Scientist: The target is the HTH-type transcriptional regulator LrpC.

Target sequence: MPQKAELDRVDRALLAALSKNARASGAALAAEVGVAESTVSLRLRRLQSLGTVKGYRVDVDLASLGVSLQALIAIRLVKHDRSEIDAFRNAVPHLPGVLGVFHVAGAEDYLLHVAARDAEELRQFVLAHLTGHPAVAHTETNLIFEYADGDGWQSLVG

Starting minibinder: SEEEEYRILFKLLARLPGVDKKKVEEAANKGDAPDILAEAQRAVKKKPDVEITKEVLAEVQKHKKKAKGEVRHYYTLAEALLELALLNQ

Co-folded model of the target and the binder:
């Protein structure tokens, strides 16, 4: 009987290698981890089927595409119009330039991570989708002046 | 020069009301454009002034046209923070 398995040393080594280079060949992964290529193939398929590997995506430098601005926009919603709030919540991840949406607690309800090509586009995003929206009580836009990658998640799963 | 354009940007941002000029000078000596931009954004939110913000924005846009590389990026960020400040008026 298969048991529900936690990640083992091979699984973690494969995830670490892919985090550095998602295009690493099965042969390169096998050599790095010290297992057969067939084991790499089986483990990666299993990790995908379990949802541990959610997928592969290219990491794009948006500035190279002329998308030179990013911001975090804090949003507080009006608390007593359920239908407008639900409509806003469902629409906001799909607005142009939204990179991510965080539902938080405290003084604000949401943080939007937004990209824009220039200052005018960011200004128009705020006006068109936030300032005039009946569900939105307050917004605060904070430009991102500098970003640095963190060391990531590997230290958390030893 | 790129160094000269950085100094011009820092002087322009230092004109904004509410800017802590000592913080800007310290960041400028270290070449820390993000710290200066963060101080400018804080200042325009704390002490908004439409007329001075418009004056500084015009100069930022003028110099942005001449700036290249990394310094142009910082002019673009300065332009954006000033335009957003005017939007909130």
């Amino acid at each position: 009987m298969p048991q529900k398995a936690e990640l083992d040393r091979v699984d973690r080594a494969l995830l670490a290698a892919l985090s550095k280079n998602a295009r690493a060949s099965g042969a390169a992964l096998a050599a790095e981890v010290g297992v057969a290529e067939s084991t790499v193939s089986l483990r990666l398929r299993r990790l995908q089927s379990l949802g541990t590997v959610k997928g592969y995506r290219v990491d794009v430098d948006l500035a190279s595409l002329g998308v030179s601005l990013q911001a975090l926009i804090a949003i507080r919603l009006v608390k007593h119009d359920r239908s407008e709030i639900d409509a806003f919540r469902n629409a906001v991840p799909h607005l142009p330039g939204v990179l991510g949406v965080f539902h938080v607690a405290g003084a604000e309800d949401y943080l939007l991570h937004v990209a824009a090509r220039d200052a005018e586009e960011l200004r128009q995003f705020v006006l068109a989708h936030l300032t005039g929206h009946p569900a939105v009580a307050h917004t605060e836009t904070n430009l991102i002046f500098e970003y640095a990658d963190g060391d990531g998640w590997q230290s958390l799963v030893g | 020069s790129e160094e000269e354009e950085y100094r011009i940007l820092f002087k322009l941002l230092a004109r904004l009301p509410g800017v802590d000029k000592k913080k800007v000078e310290e960041a400028a000596n270290k070449g820390d454009a993000p710290d200066i931009l963060a101080e400018a954004q804080r200042a325009v939110k704390k002490k908004p002034d439409v007329e001075i913000t418009k004056e500084v924005l015009a100069e930022v846009q003028k110099h942005k046209k001449k700036a290249k590389g990394e310094v142009r990026h910082y002019y673009t960020l300065a332009e954006a923070l000033l335009e957003l400040a005017l939007l909130n008026q």

All structures and binding effects here are computational predictions, not experimental measurements.

The first candidate is N88E, in the binder's fifth helix, where Asn88 makes no lasting target contact. What happens?

Colleague: Predicted affinity increases greatly, and this becomes the running best. Glu88 lies along target strand residues Thr139, Glu140 and Thr141, hydrogen-bonding to both threonines, including the backbone of Thr141. The longer side chain probably reaches partners that asparagine cannot.

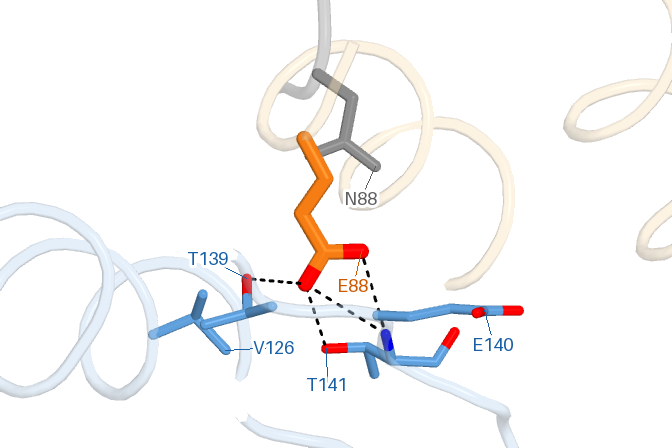
N88E beside target Val126, Thr139, Glu140 and Thr141, with the old side chain gray, the new one orange and target residues blue. These views use one predicted model apiece and draw its polar contacts as dashes; the text goes by what most predictions agree on, which may be fewer bonds.

Scientist: In the binder's third helix, Leu37 rests against target Phe145. What does L37V do?

Colleague: It is predicted to impair binding, so leucine stays. Val37 still meets Phe145, but binder Pro34 loses contact with target Glu146. A shorter, beta-branched side chain may seat this helix less well.

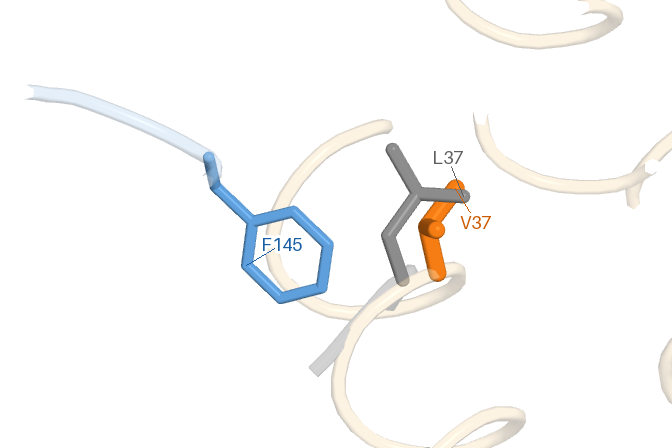
L37V beside target Phe145.

Scientist: And L37W, replacing that same leucine against target Phe145 with an aromatic residue?

Colleague: That swap is computed to be unfavorable and is dropped. Trp37 touches Phe145, but binder Ala38 no longer does, and binder Leu81 loses target Leu143. The bulky ring may hold its neighbors away, suggesting that leucine's size suits this spot.

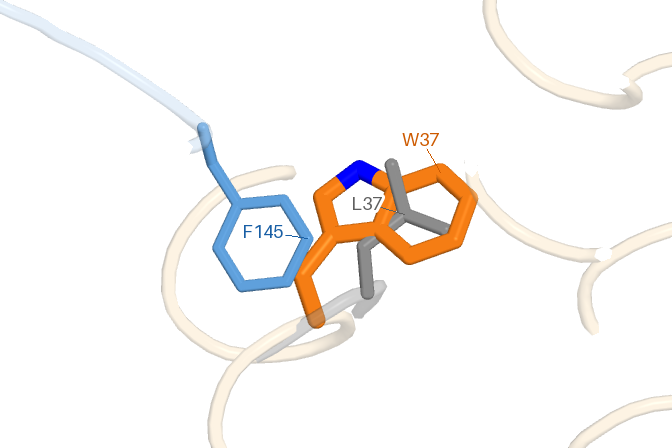
L37W beside target Phe145.

Scientist: Binder Glu88 hydrogen-bonds to target Thr139 and Thr141. How does E88F fare?

Colleague: Predicted affinity decreases sharply, so glutamate remains. Phe88 contacts target Val126 instead of the strand, and the binder shifts, with its Thr76 and Leu77 leaving target Leu69. Nonpolar contact apparently cannot replace the hydrogen bonds.

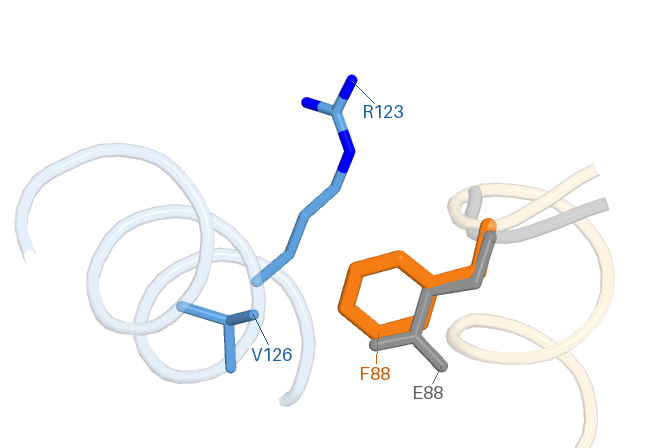
E88F with target Arg123 and Val126, the previous binder superimposed on the new pose.

Scientist: Earlier in the fifth helix, binder Thr76 touches target Leu69. What about T76E?

Colleague: It is predicted to improve binding and joins N88E in the running best. Glu76 keeps the Leu69 contact, meets target Asp118 and hydrogen-bonds to the backbone of target Ala119. Backbone amides at the start of a helix often welcome a carboxylate, which may outweigh repulsion from Asp118.

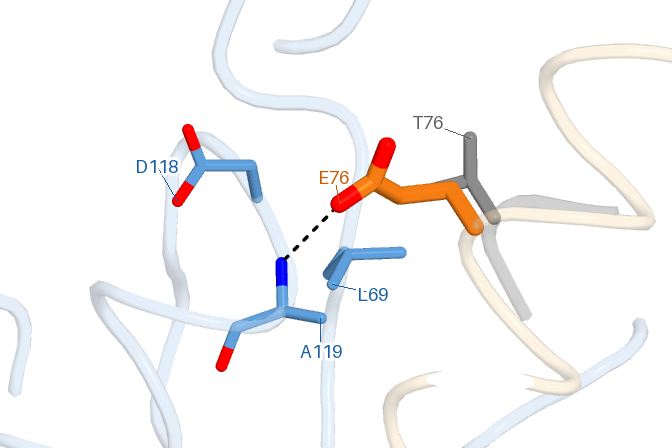
T76E with target Leu69, Asp118 and Ala119.

Scientist: K47S changes a binder loop lysine that has no persistent contact with the target. What follows?

Colleague: Predicted affinity is essentially unchanged, and the swap is not kept. Ser47 forms no steady contact either, so the position probably contributes little to the interface.

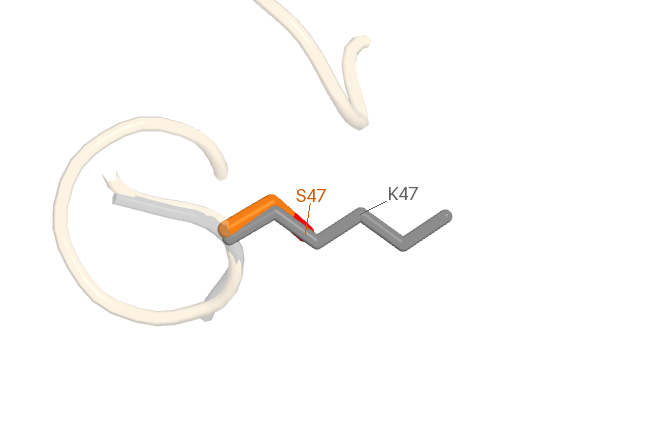
K47S, with no target residue near enough to show.

Scientist: Leu84, in the binder's fifth helix, nestles among target Leu122, Arg123, Val126 and Thr141. What comes of L84Y?

Colleague: It is predicted to destabilize the complex, so leucine is retained. Tyr84 hydrogen-bonds to Thr141 and reaches target Ala119 but gives up Val126, while binder Glu76 loses target Leu69. Accommodating the larger ring seems to shift the binder.

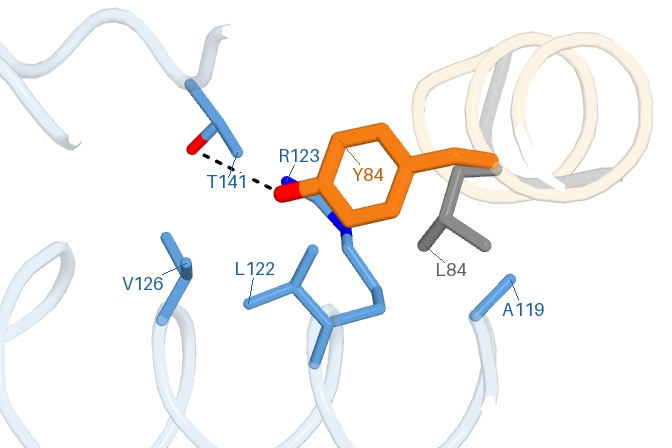
L84Y with target Ala119, Leu122, Arg123, Val126 and Thr141, the previous binder superimposed on the new pose.

Scientist: Binder Glu76 touches target Leu69 and bonds to the target's Ala119 backbone, close to its like-charged Asp118. What does E76S give?

Colleague: A large decrease in predicted affinity, so Glu76 stays. Ser76 only grazes Ala119. Serine removes the charge repulsion but is probably too short to supply the packing and the backbone hydrogen bond.

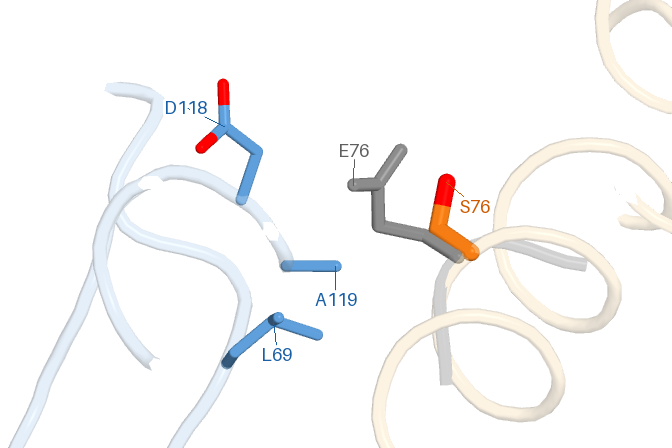
E76S with target Leu69, Asp118 and Ala119.

Scientist: Back in the third helix, binder Ala38 sits against target Phe145. How does A38T compare?

Colleague: It is computed to be about neutral, and alanine stays. Thr38 makes only glancing contact with Phe145, but binder Pro34 now meets that ring and binder Gln41 hydrogen-bonds to target Asn142. Small gains and losses may cancel.

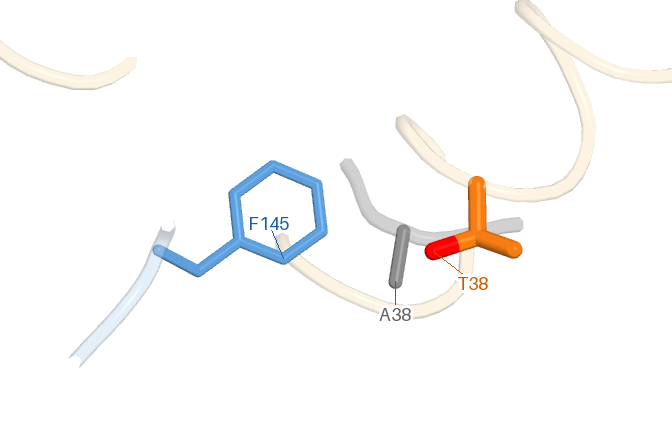
A38T beside target Phe145.

Scientist: E88R puts another long, charged residue where binder Glu88 engages target Thr139, Glu140 and Thr141. What is the result?

Colleague: This candidate is predicted to diminish binding greatly and is set aside. Arg88 makes only a hydrogen bond to the Thr139 backbone, with no salt bridge to Glu140. The site seems to need a well-placed hydrogen-bond acceptor, whereas arginine's side chain is a donor.

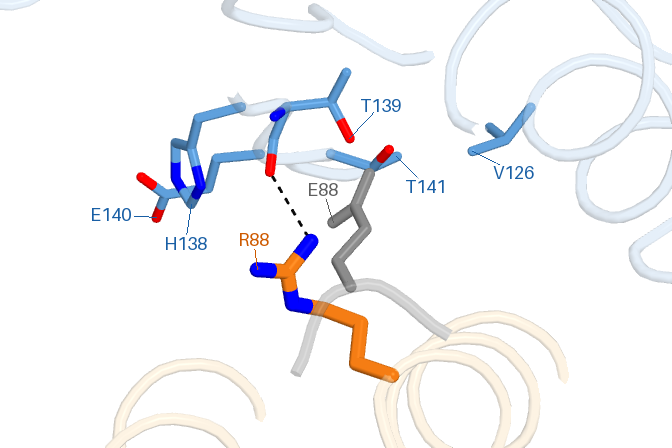
E88R with target Val126, His138, Thr139, Glu140 and Thr141.

Scientist: Binder Glu83, in the fifth helix, lies against target Arg123 and near target Glu120. What about E83L?

Colleague: The swap is predicted to stabilize the complex, making the running best T76E/E83L/N88E. Leu83 keeps the Arg123 contact and adds target Ala119. It likely helps by removing repulsion from Glu120 while covering alanine and the nonpolar stem of arginine.

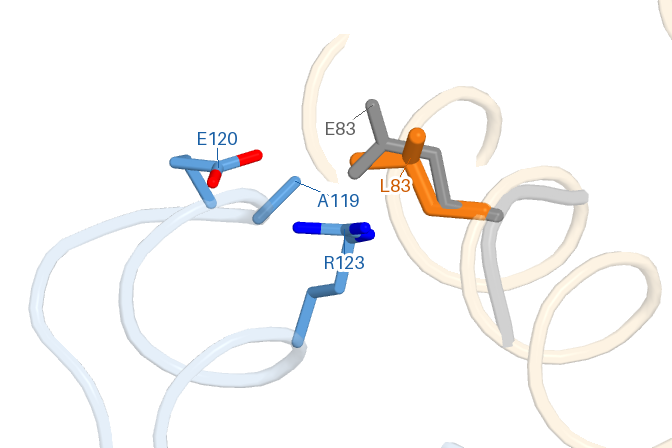
E83L with target Ala119, Glu120 and Arg123.

Scientist: One helical turn along, binder Leu87 contacts target Val126 and Leu127. How does L87M do?

Colleague: It is computed to be strongly unfavorable, so Leu87 remains. Met87 keeps both partners and adds target Arg123, while binder Leu84 loses that arginine and binder Glu88 packs less against target Thr139. Flexible methionine may disturb its neighbors, though these changes hardly explain so large an effect.

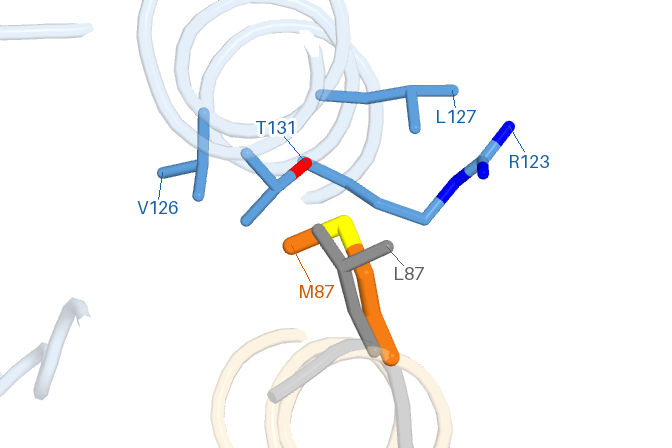
L87M with target Arg123, Val126, Leu127 and Thr131.

Scientist: What happens with L84E, where the binder's leucine touches target Leu122, Arg123, Val126 and Thr141?

Colleague: Predicted affinity decreases steeply, and the running best stands. Glu84 hydrogen-bonds to Thr141 but loses Arg123 and Val126, and binder Glu88 loses its bond to target Thr139. Burying a charge in this largely nonpolar patch is probably costly.

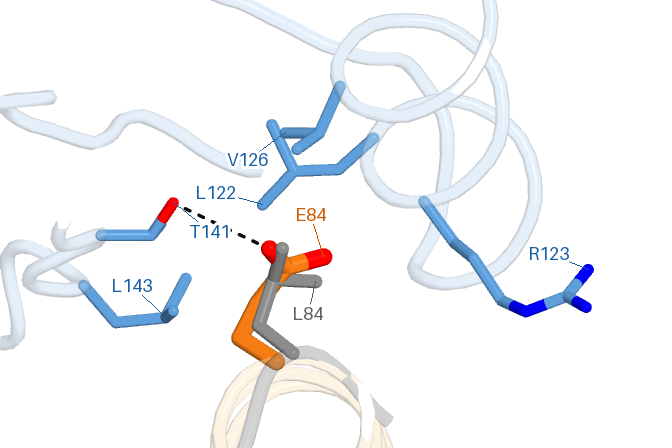
L84E with target Leu122, Arg123, Val126, Thr141 and Leu143.

Scientist: And L84H, replacing the same leucine between that target helix and Thr141?

Colleague: It is predicted to impair binding severely and is not carried forward. His84 touches the same target residues as leucine, so the contacts alone do not explain it. A flat, polar ring may fill the space less well and cost more to take out of water.

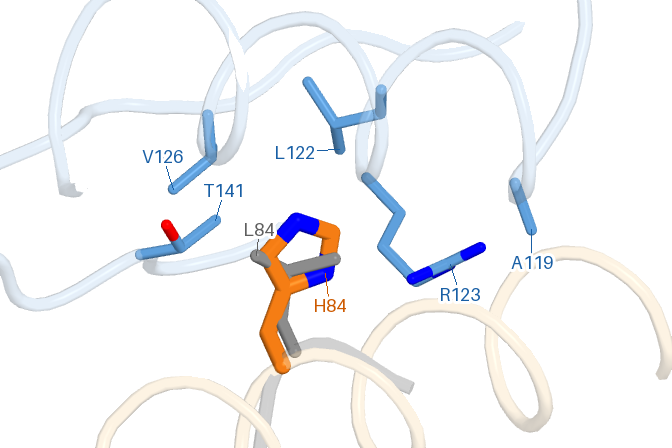
L84H with target Ala119, Leu122, Arg123, Val126 and Thr141.

Scientist: Binder Leu77, also in the fifth helix, touches target Leu69, Leu143 and Phe145. What does L77T do?

Colleague: Predicted affinity holds about level, and leucine is kept. Thr77 retains Leu143 and Phe145 but loses Leu69, while binder Leu81 gains contact with Leu143, perhaps compensating.

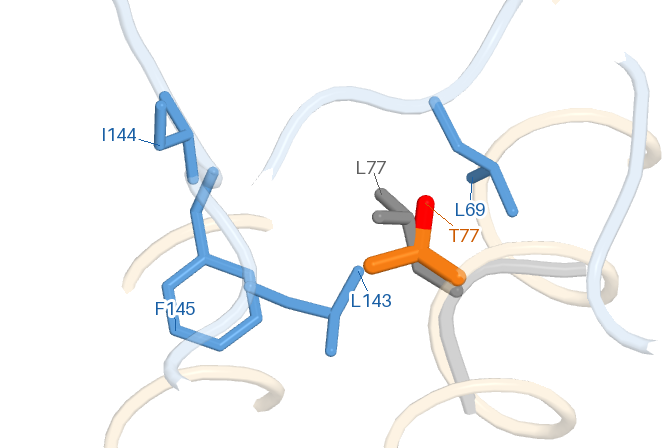
L77T with target Leu69, Leu143, Ile144 and Phe145.

Scientist: Which candidate is best overall?

Colleague: T76E/E83L/N88E, which is predicted to boost binding greatly over the starting design and has a confidently modelled interface.

Final sequence: SEEEEYRILFKLLARLPGVDKKKVEEAANKGDAPDILAEAQRAVKKKPDVEITKEVLAEVQKHKKKAKGEVRHYYELAEALLLLALLEQ

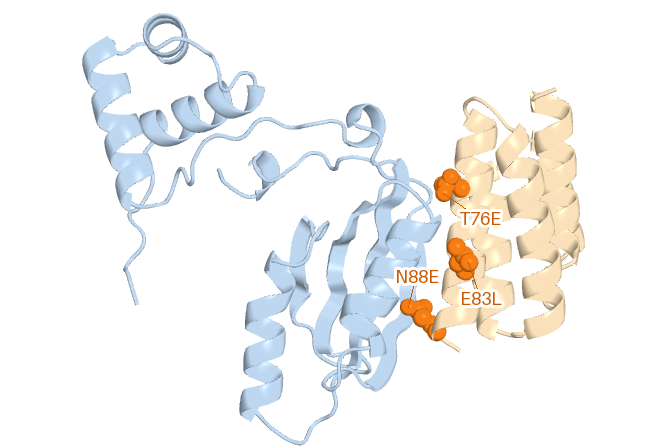
The final complex, with the target pale blue, the binder pale orange and the T76E/E83L/N88E side chains as orange spheres.

Scientist: So what does this target want from a binder?

Colleague: The predictions favor a nonpolar helix face with a glutamate toward each end. Binder Glu76 reaches the target's Ala119 backbone, and binder Glu88 bonds to target Thr139 and Thr141. Between them, binder Leu83, Leu84 and Leu87 cover the target helix from Ala119 to Leu127.

On the binder's third helix, Leu37 suits target Phe145 better than valine or tryptophan. Binder Gln41 and Lys45 hydrogen-bond to the target strand, and the lysine forms a salt bridge with target Glu140, though no swap tests either.

The predictions tolerate threonine at binder position 38 or 77 and serine at 47, without gain. They favor avoiding short side chains at 76, an acid at 83, polar or aromatic residues at 84, methionine at 87, and replacements at 88 that give up the hydrogen bonds to target Thr141.